Engineer: The target is a Lactobacillaceae HicB family antitoxin, from a type II toxin-antitoxin system: MKTVDHIVAYPIIIKYVADNSGYPYLVTIPDLNNSMTEGKSVENAIAMAKDYIGTTSLVEELPKSNYTLPKANKGETVTLIRVNVSEYKRKNDIIS

The starting nanobody, numbered sequentially like the target, is: EVQLVESGGGLVQAGGSLRLSCVASGIDLITANLAWYRQPPGNERDWVATITGLRIRYADSVKGRFTVSRDNAKNTLYLQMNSLEPEDTATYYCWDKQNQIWGQGTLVTVSS

Predicted structure:
Amino acid sequence: MKTVDHIVAYPIIIKYVADNSGYPYLVTIPDLNNSMTEGKSVENAIAMAKDYIGTTSLVEELPKSNYTLPKANKGETVTLIRVNVSEYKRKNDIIS
Amino acid sequence: EVQLVESGGGLVQAGGSLRLSCVASGIDLITANLAWYRQPPGNERDWVATITGLRIRYADSVKGRFTVSRDNAKNTLYLQMNSLEPEDTATYYCWDKQNQIWGQGTLVTVSS
């Protein structure tokens, strides 16, 4: 039996907030109880969201993947991200 | 409704310490994006530090001197300020980025 990596997918909502902090891209992850992070750019915001999801997987069970994108409000970008949870756990010496 | 209330400001000698509190209501500190800003007299509001998720970031001018923490049971964000300098004199504000809500601020005066 081959071991298959566990990959999850969730939509994220990215909103630009001019706040003079250097990280104007606010990220919300609805499936993780509306947890938030932020980024320097859209690309960095996505990386931060993946890191949040991966870190969360080390301390609690993640919800099932959700492929349904929520409706974007004015000024919001919505995208689907994928996180390899197995790879994240291997980097932190936690092997399933 | 989201509400942020700062406290703990006051007069302190250079080299001293203060701890500021921001009591939050209507938000979950564990999931929120919260920041400290400061406004020196007659100047623009400057970013000091942000806590979001598992990350804390600091402005270069305060790194090593200021520490952010939170007490989830009290729904309170803290700013521990050590090795204070006269240029740290400002009104300090708590900020909720999602809702774009400011607290009323607490004044810190650092004397030489």
């Amino acid at each position: 039996m081959k071991t298959v990596d566990h990959i999850v997918a969730y939509p994220i909502i990215i909103k630009y907030v001019a706040d003079n902090s250097g990280y104007p891209y606010l990220v919300t992850i609805p499936d993780l109880n509306n947890s938030m992070t932020e980024g320097k750019s859209v690309e960095n915001a996505i990386a931060m969201a993946k890191d949040y999801i991966g870190t969360t997987s080390l301390v609690e069970e993640l919800p099932k993947s959700n492929y349904t994108l929520p409706k974007a409000n004015k000024g919001e970008t919505v995208t689907l991200i994928r996180v390899n949870v197995s790879e994240y756990k291997r980097k932190n010496d936690i092997i399933s | 409704e989201v509400q942020l209330v700062e406290s703990g400001g006051g007069l302190v000698q250079a080299g001293g310490s203060l701890r500021l509190s921001c009591v939050a209501s209507g938000i979950d500190l564990i999931t929120a994006n919260l920041a400290w800003y400061r406004q020196p007299p007659g100047n623009e509001r400057d970013w000091v530090a942000t806590i979001t998720g598992l990350r804390i970031r600091y402005a270069d001018s305060v790194k090593g001197r200021f520490t952010v923490s939170r007490d989830n049971a009290k729904n309170t964000l803290y700013l521990q300020m050590n090795s204070l300098e006269p240029e740290d004199t400002a009104t300090y504000y708590c900020w909720d980025k999602q809702n774009q809500i400011w607290g009323q601020g607490t004044l810190v005066t650092v004397s030489s």

What is the site like?

Analyst: Target strands present Leu26, Met36 and acidic Glu38, flanked by a loop carrying Asp19, Ser21 and Tyr23 and a helix carrying Met48, Tyr52 and Thr55. All structures and outcomes here are computed predictions, not measurements. Each variant is compared with the template, the best design so far.

Engineer: In the binder's CDR2, would threonine 50 to isoleucine with glycine 53 to aspartate bind better or worse?

Analyst: Far worse, by prediction. Thr50 only grazes target Glu38, and Gly53 target Met36 and Tyr52. The variant has no reliable pose, so contacts cannot explain why.

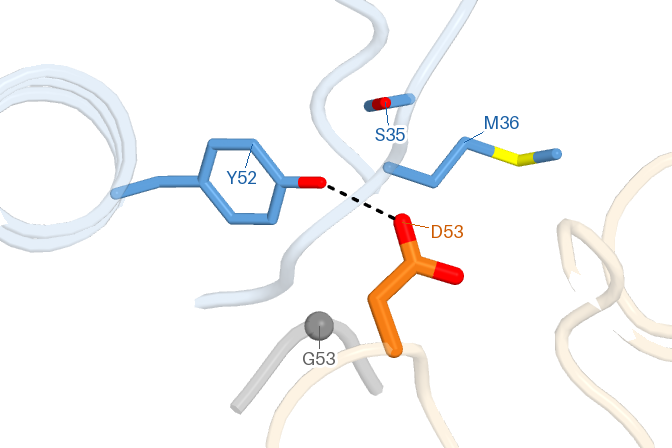
Glycine 53 to aspartate near target Met36 and Tyr52, with the old side chain gray, the new orange and target residues blue. The close-ups each come from a single predicted structure, whose polar contacts are dashed; some don't hold up in repeat predictions, and the text doesn't count them.

Engineer: Hypothetically, what about glycine 53 to tryptophan, arginine 55 to histidine and arginine 57 to tyrosine?

Analyst: Much worse in the model, with no dependable pose. Binder Arg57 normally hydrogen-bonds to the target's Ser21 backbone, lies against Tyr23 and forms a salt bridge with Glu38. Tyrosine lacks that charge, which may contribute.

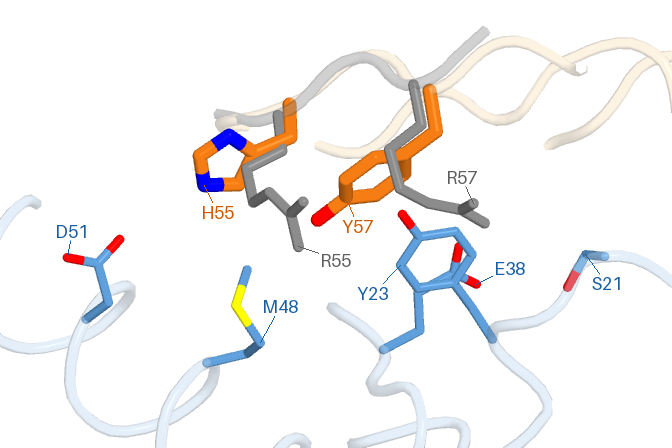
Arginine 57 to tyrosine and arginine 55 to histidine near target Glu38 and Met48.

Engineer: Do asparagine 33 to arginine, leucine 54 to glutamate and lysine 97 to asparagine compromise binding?

Analyst: Yes, severely, as predicted; no pose is convincing. Lys97 in CDR3 bridges target Asp19 and Glu38, so neutralizing it plausibly leaves two acids without their shared partner.

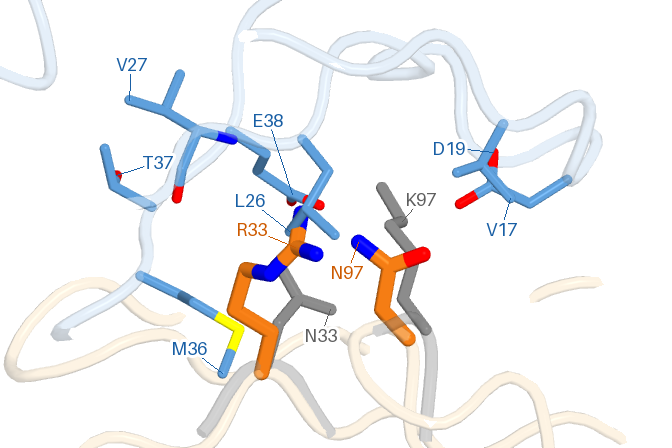
Lysine 97 to asparagine and asparagine 33 to arginine, laid onto the template's pose near target Asp19 and Glu38.

Engineer: True or false: leucine 54 to histidine with lysine 97 to histidine would cost binding.

Analyst: True, a large predicted loss, without a trustworthy pose. Histidine is shorter than lysine and mostly neutral, so probably cannot bridge those acids. Binder Leu54, which rests on target Thr55, changes too.

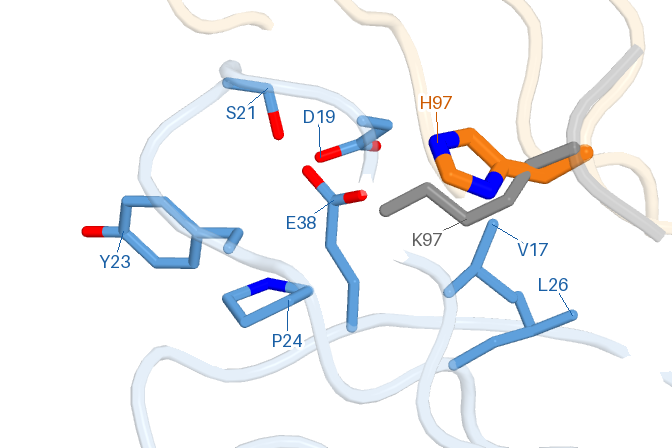
Lysine 97 to histidine, laid onto the template's pose near target Asp19 and Glu38.

Engineer: Do arginine 55 to glycine and arginine 57 to leucine do anything to binding?

Analyst: Yes, they weaken it in the model. Gly55 gives up target Met48. Leu57 touches target Tyr23 and Glu38 but cannot make arginine's polar bonds, and new contacts elsewhere apparently fall short of compensating.

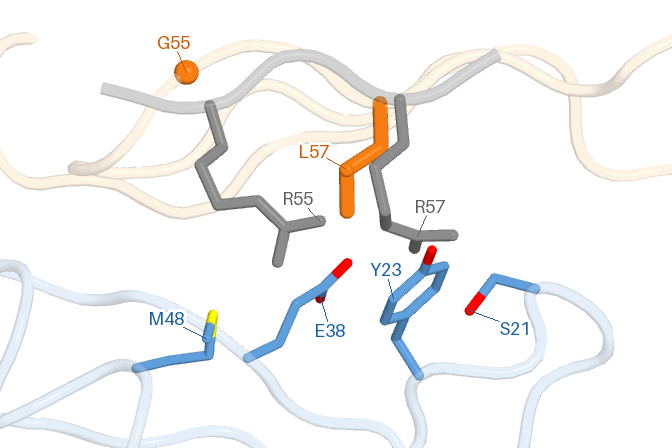
Arginine 57 to leucine and arginine 55 to glycine near target Tyr23, Glu38 and Met48.

Engineer: Would threonine 52 to valine with leucine 54 to isoleucine beat the template?

Analyst: No, it is predicted to be worse. Valine keeps threonine's shape but lacks the hydroxyl, and the hydrogen bond to the target's Met36 backbone goes. Ile54 loses target Thr55, and binder Thr31 loses its own backbone bond to Met36.

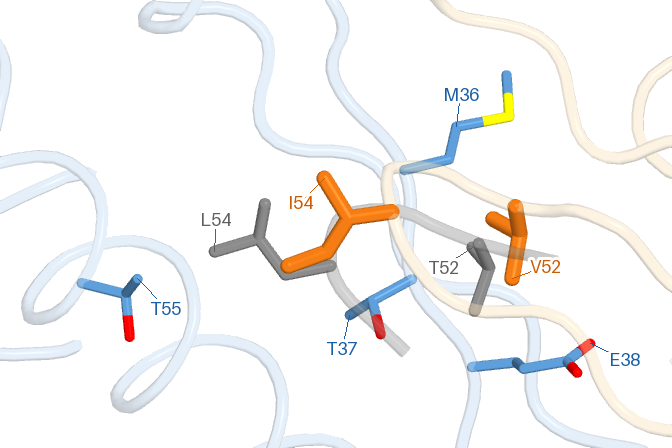
Threonine 52 to valine and leucine 54 to isoleucine near target Met36 and Thr55.

Engineer: Suppose leucine 54 to methionine and arginine 57 to lysine: worse or better?

Analyst: Far worse, computationally. Lys57 keeps the salt bridge to target Glu38 but not the bond to Ser21, while Met54 finds no steady partner. Charge at 57 seems insufficient to preserve this interface.

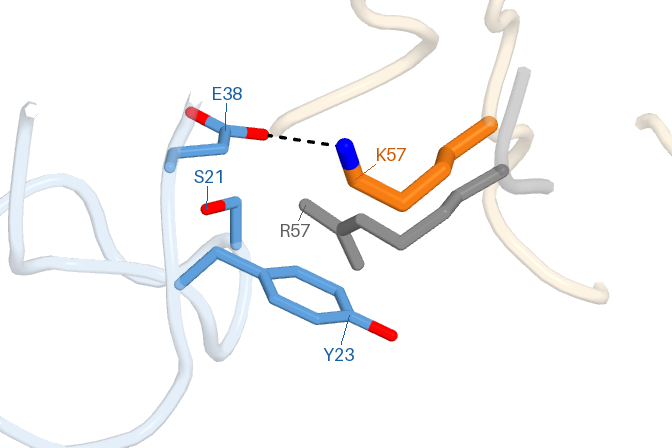
Arginine 57 to lysine near target Ser21, Tyr23 and Glu38.

Engineer: Do arginine 55 to isoleucine, arginine 57 to glutamine and glutamine 100 to valine compromise binding?

Analyst: Yes, heavily, in the prediction. Gln57 hydrogen-bonds to target Tyr23 but abandons Ser21 and Glu38. Ile55 only brushes target Met48, and Val100 loses target Val17, perhaps because shorter side chains cannot reach.

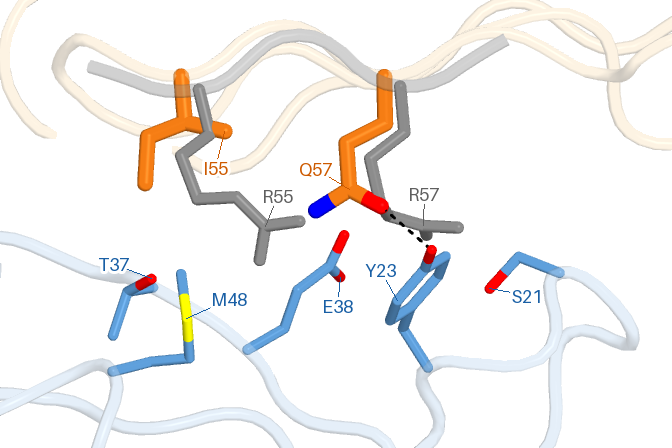
Arginine 57 to glutamine and arginine 55 to isoleucine near target Tyr23, Glu38 and Met48.

Engineer: True or false: glycine 53 to histidine, arginine 55 to histidine and glutamine 98 to tyrosine would cost binding.

Analyst: False; predicted binding improves, and this becomes the template. His53 stacks against target Tyr52 and hydrogen-bonds to it, and Leu54 now touches it too. His55 retains target Met48. Tyr98 covers target Leu26 and Met36 as glutamine does, but a ring may suit these greasy residues better. The gain comes despite binder Thr52 losing its hydrogen bond, and no single replacement can claim it.

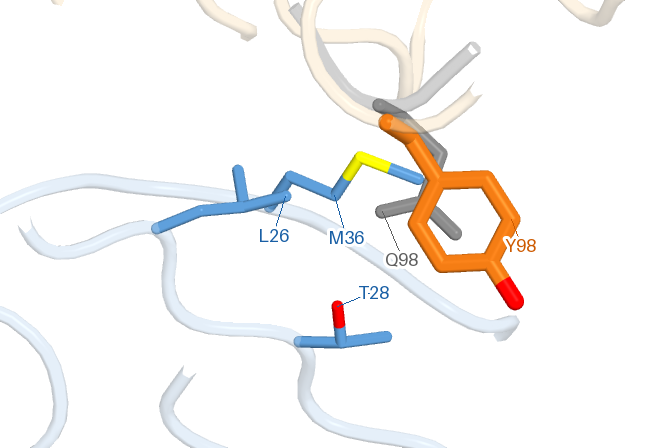
Glutamine 98 to tyrosine near target Leu26, Thr28 and Met36.

Engineer: In CDR1, do aspartate 28 to lysine and threonine 31 to asparagine change anything?

Analyst: Yes, modelled binding weakens. Binder Asn31 hydrogen-bonds to target Asn33 and Ser35 but surrenders the backbone pairing with Met36, possibly a poor trade. Lys28 has no lasting contact.

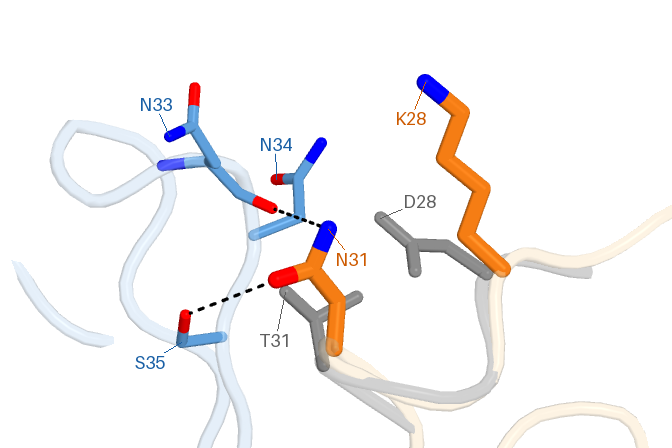
Threonine 31 to asparagine and aspartate 28 to lysine near target Asn33 and Ser35.

Engineer: Would alanine 32 to isoleucine with tyrosine 98 to methionine bind better or worse?

Analyst: Far worse, by prediction. Met98 keeps target Leu26 and Met36, and Ile32 still only skims Met36. But binder Thr31 loses target Ser35 and its backbone bond to Met36, suggesting that CDR1 shifts.

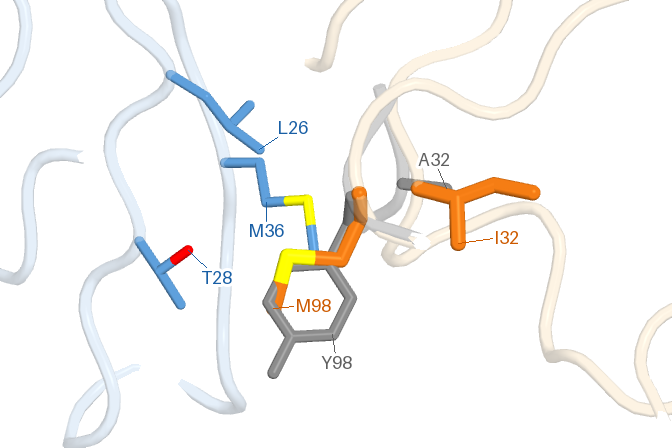
Tyrosine 98 to methionine and alanine 32 to isoleucine near target Leu26 and Met36.

Engineer: Hypothetically, what follows from leucine 54 to phenylalanine, arginine 57 to isoleucine and tyrosine 98 to valine?

Analyst: Much worse predicted binding, with no credible pose. Arg57's polar bonds and Tyr98's ring are removed together, and Leu54's place against the target helix gets a bulkier occupant, so the cause is unresolved.

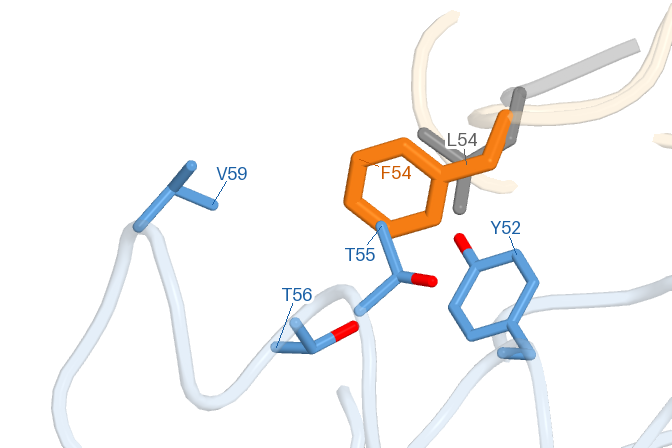
Leucine 54 to phenylalanine near target Tyr52 and Thr55.

Engineer: Do asparagine 33 to serine, histidine 55 to serine and arginine 57 to histidine compromise binding?

Analyst: Yes, greatly, in the model. Ser33 still hydrogen-bonds to target Glu38, but His57 keeps only target Tyr23. Ser55 loses target Met48, and His53 its bond to target Tyr52, so CDR2 appears to loosen.

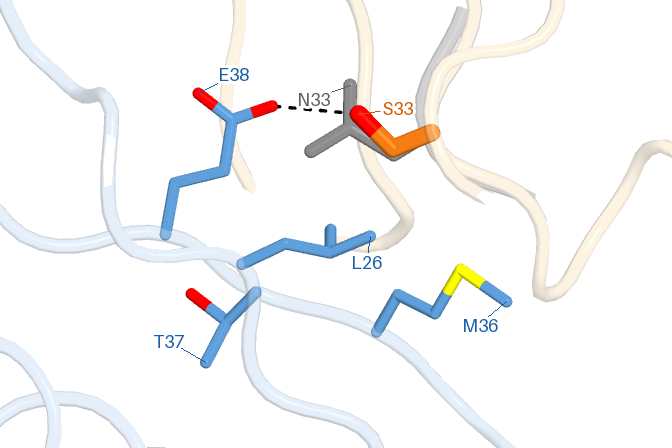
Asparagine 33 to serine near target Leu26, Met36 and Glu38.

Engineer: True or false: threonine 31 to tyrosine, alanine 32 to valine and arginine 57 to tyrosine would cost binding.

Analyst: True, the predicted loss is large and the pose uncertain. Arg57's salt bridge is again removed, though the added CDR1 bulk beside target Met36 could also matter.

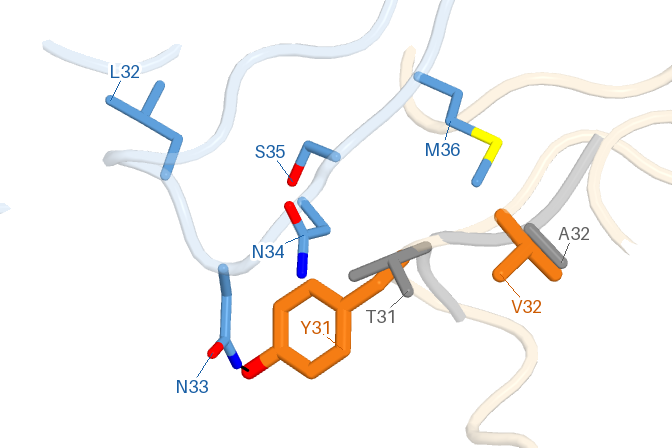
Threonine 31 to tyrosine and alanine 32 to valine near target Ser35 and Met36.

Engineer: Do aspartate 28 to glutamine, asparagine 33 to isoleucine and lysine 97 to tyrosine affect binding?

Analyst: Yes, they are expected to weaken it sharply, and no reliable pose emerges. Ile33 cannot hydrogen-bond through its side chain and Tyr97 is uncharged, so target Glu38 would lose two partners.

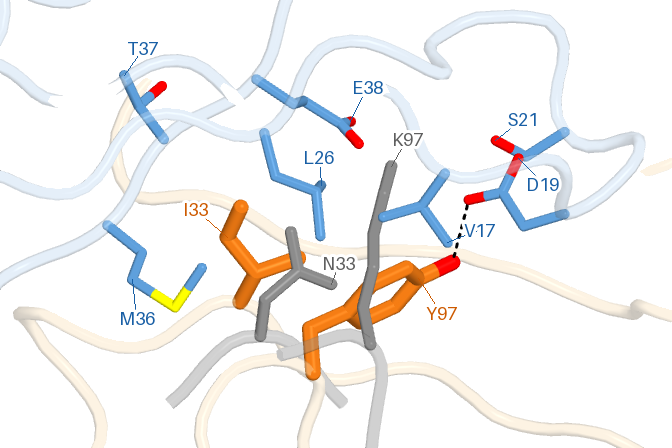
Lysine 97 to tyrosine and asparagine 33 to isoleucine near target Asp19 and Glu38.

Engineer: Would asparagine 33 to arginine with tyrosine 98 to tryptophan bind better or worse?

Analyst: Far worse, as modelled. Arg33 gains a salt bridge to target Glu38, and Trp98 reaches target Lys15 and Thr28, while His53 loses its bond to target Tyr52. The contacts do not explain so large a drop; crowding is one possibility.

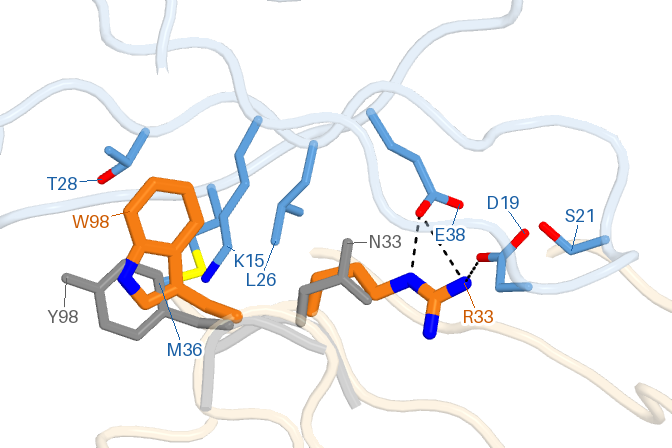
Asparagine 33 to arginine and tyrosine 98 to tryptophan near target Lys15, Met36 and Glu38.

Engineer: Suppose leucine 54 to proline and tyrosine 98 to leucine: worse or better?

Analyst: Neither; predicted binding is about equal, and the template stays. Pro54 trades target Tyr52 and Thr55 for Met48. Leu98 keeps target Leu26 and Met36 and adds a backbone bond to Lys15, so a ring appears dispensable in this combination.

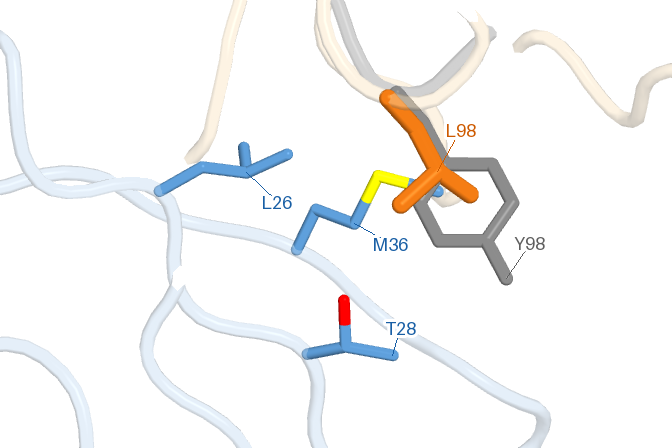
Tyrosine 98 to leucine near target Leu26, Thr28 and Met36.

Engineer: Do threonine 31 to tyrosine and asparagine 33 to serine compromise binding?

Analyst: No, they are a predicted improvement and carry forward. Tyr31 keeps the backbone pairing with target Met36 and extends over target Asn33 as well as Ser35. The smaller Ser33 releases target Leu26 but still bonds to Glu38. Both replacements also occur in much poorer variants that lack Arg57, so their company seems to matter.

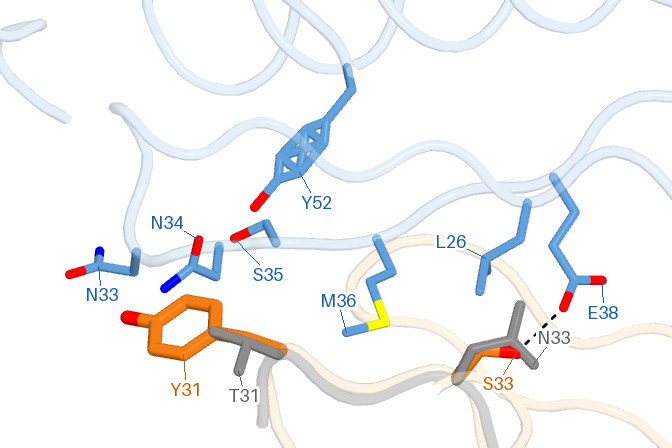
Threonine 31 to tyrosine and asparagine 33 to serine near target Asn33, Ser35 and Glu38.

Engineer: Which design is best overall?

Analyst: That one, with Tyr31, Ser33, His53, His55 and Tyr98, predicted to bind far better than the start: EVQLVESGGGLVQAGGSLRLSCVASGIDLIYASLAWYRQPPGNERDWVATITHLHIRYADSVKGRFTVSRDNAKNTLYLQMNSLEPEDTATYYCWDKYNQIWGQGTLVTVSS

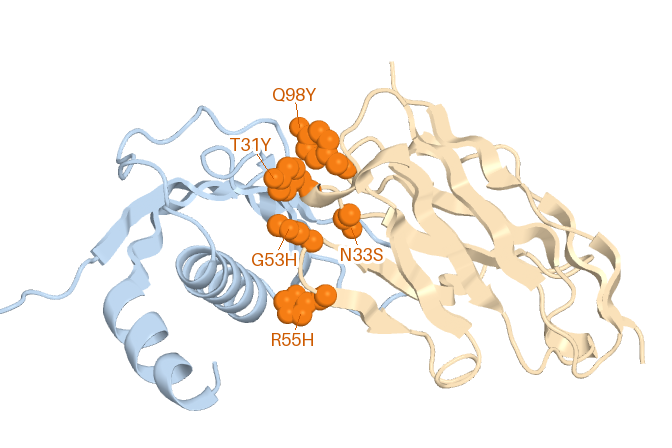
The final complex, target pale blue and binder pale orange, with side chains that differ from the start as orange spheres.

Engineer: What does this target want from a binder?

Analyst: The predictions favor Lys97 between target Asp19 and Glu38, and Arg57 linking target Ser21, Tyr23 and Glu38. Every variant replacing either fares worse, though always alongside other replacements. They also favor a small hydrogen-bonding residue at binder 33, backbone pairing with target Met36 at 31, tyrosine or perhaps leucine at 98 over target Leu26 and Met36, and histidines at 53 and 55 against the helix. They argue against disturbing that backbone pairing, enlarging binder 32 or 33, or assuming that extra contacts will improve predicted binding.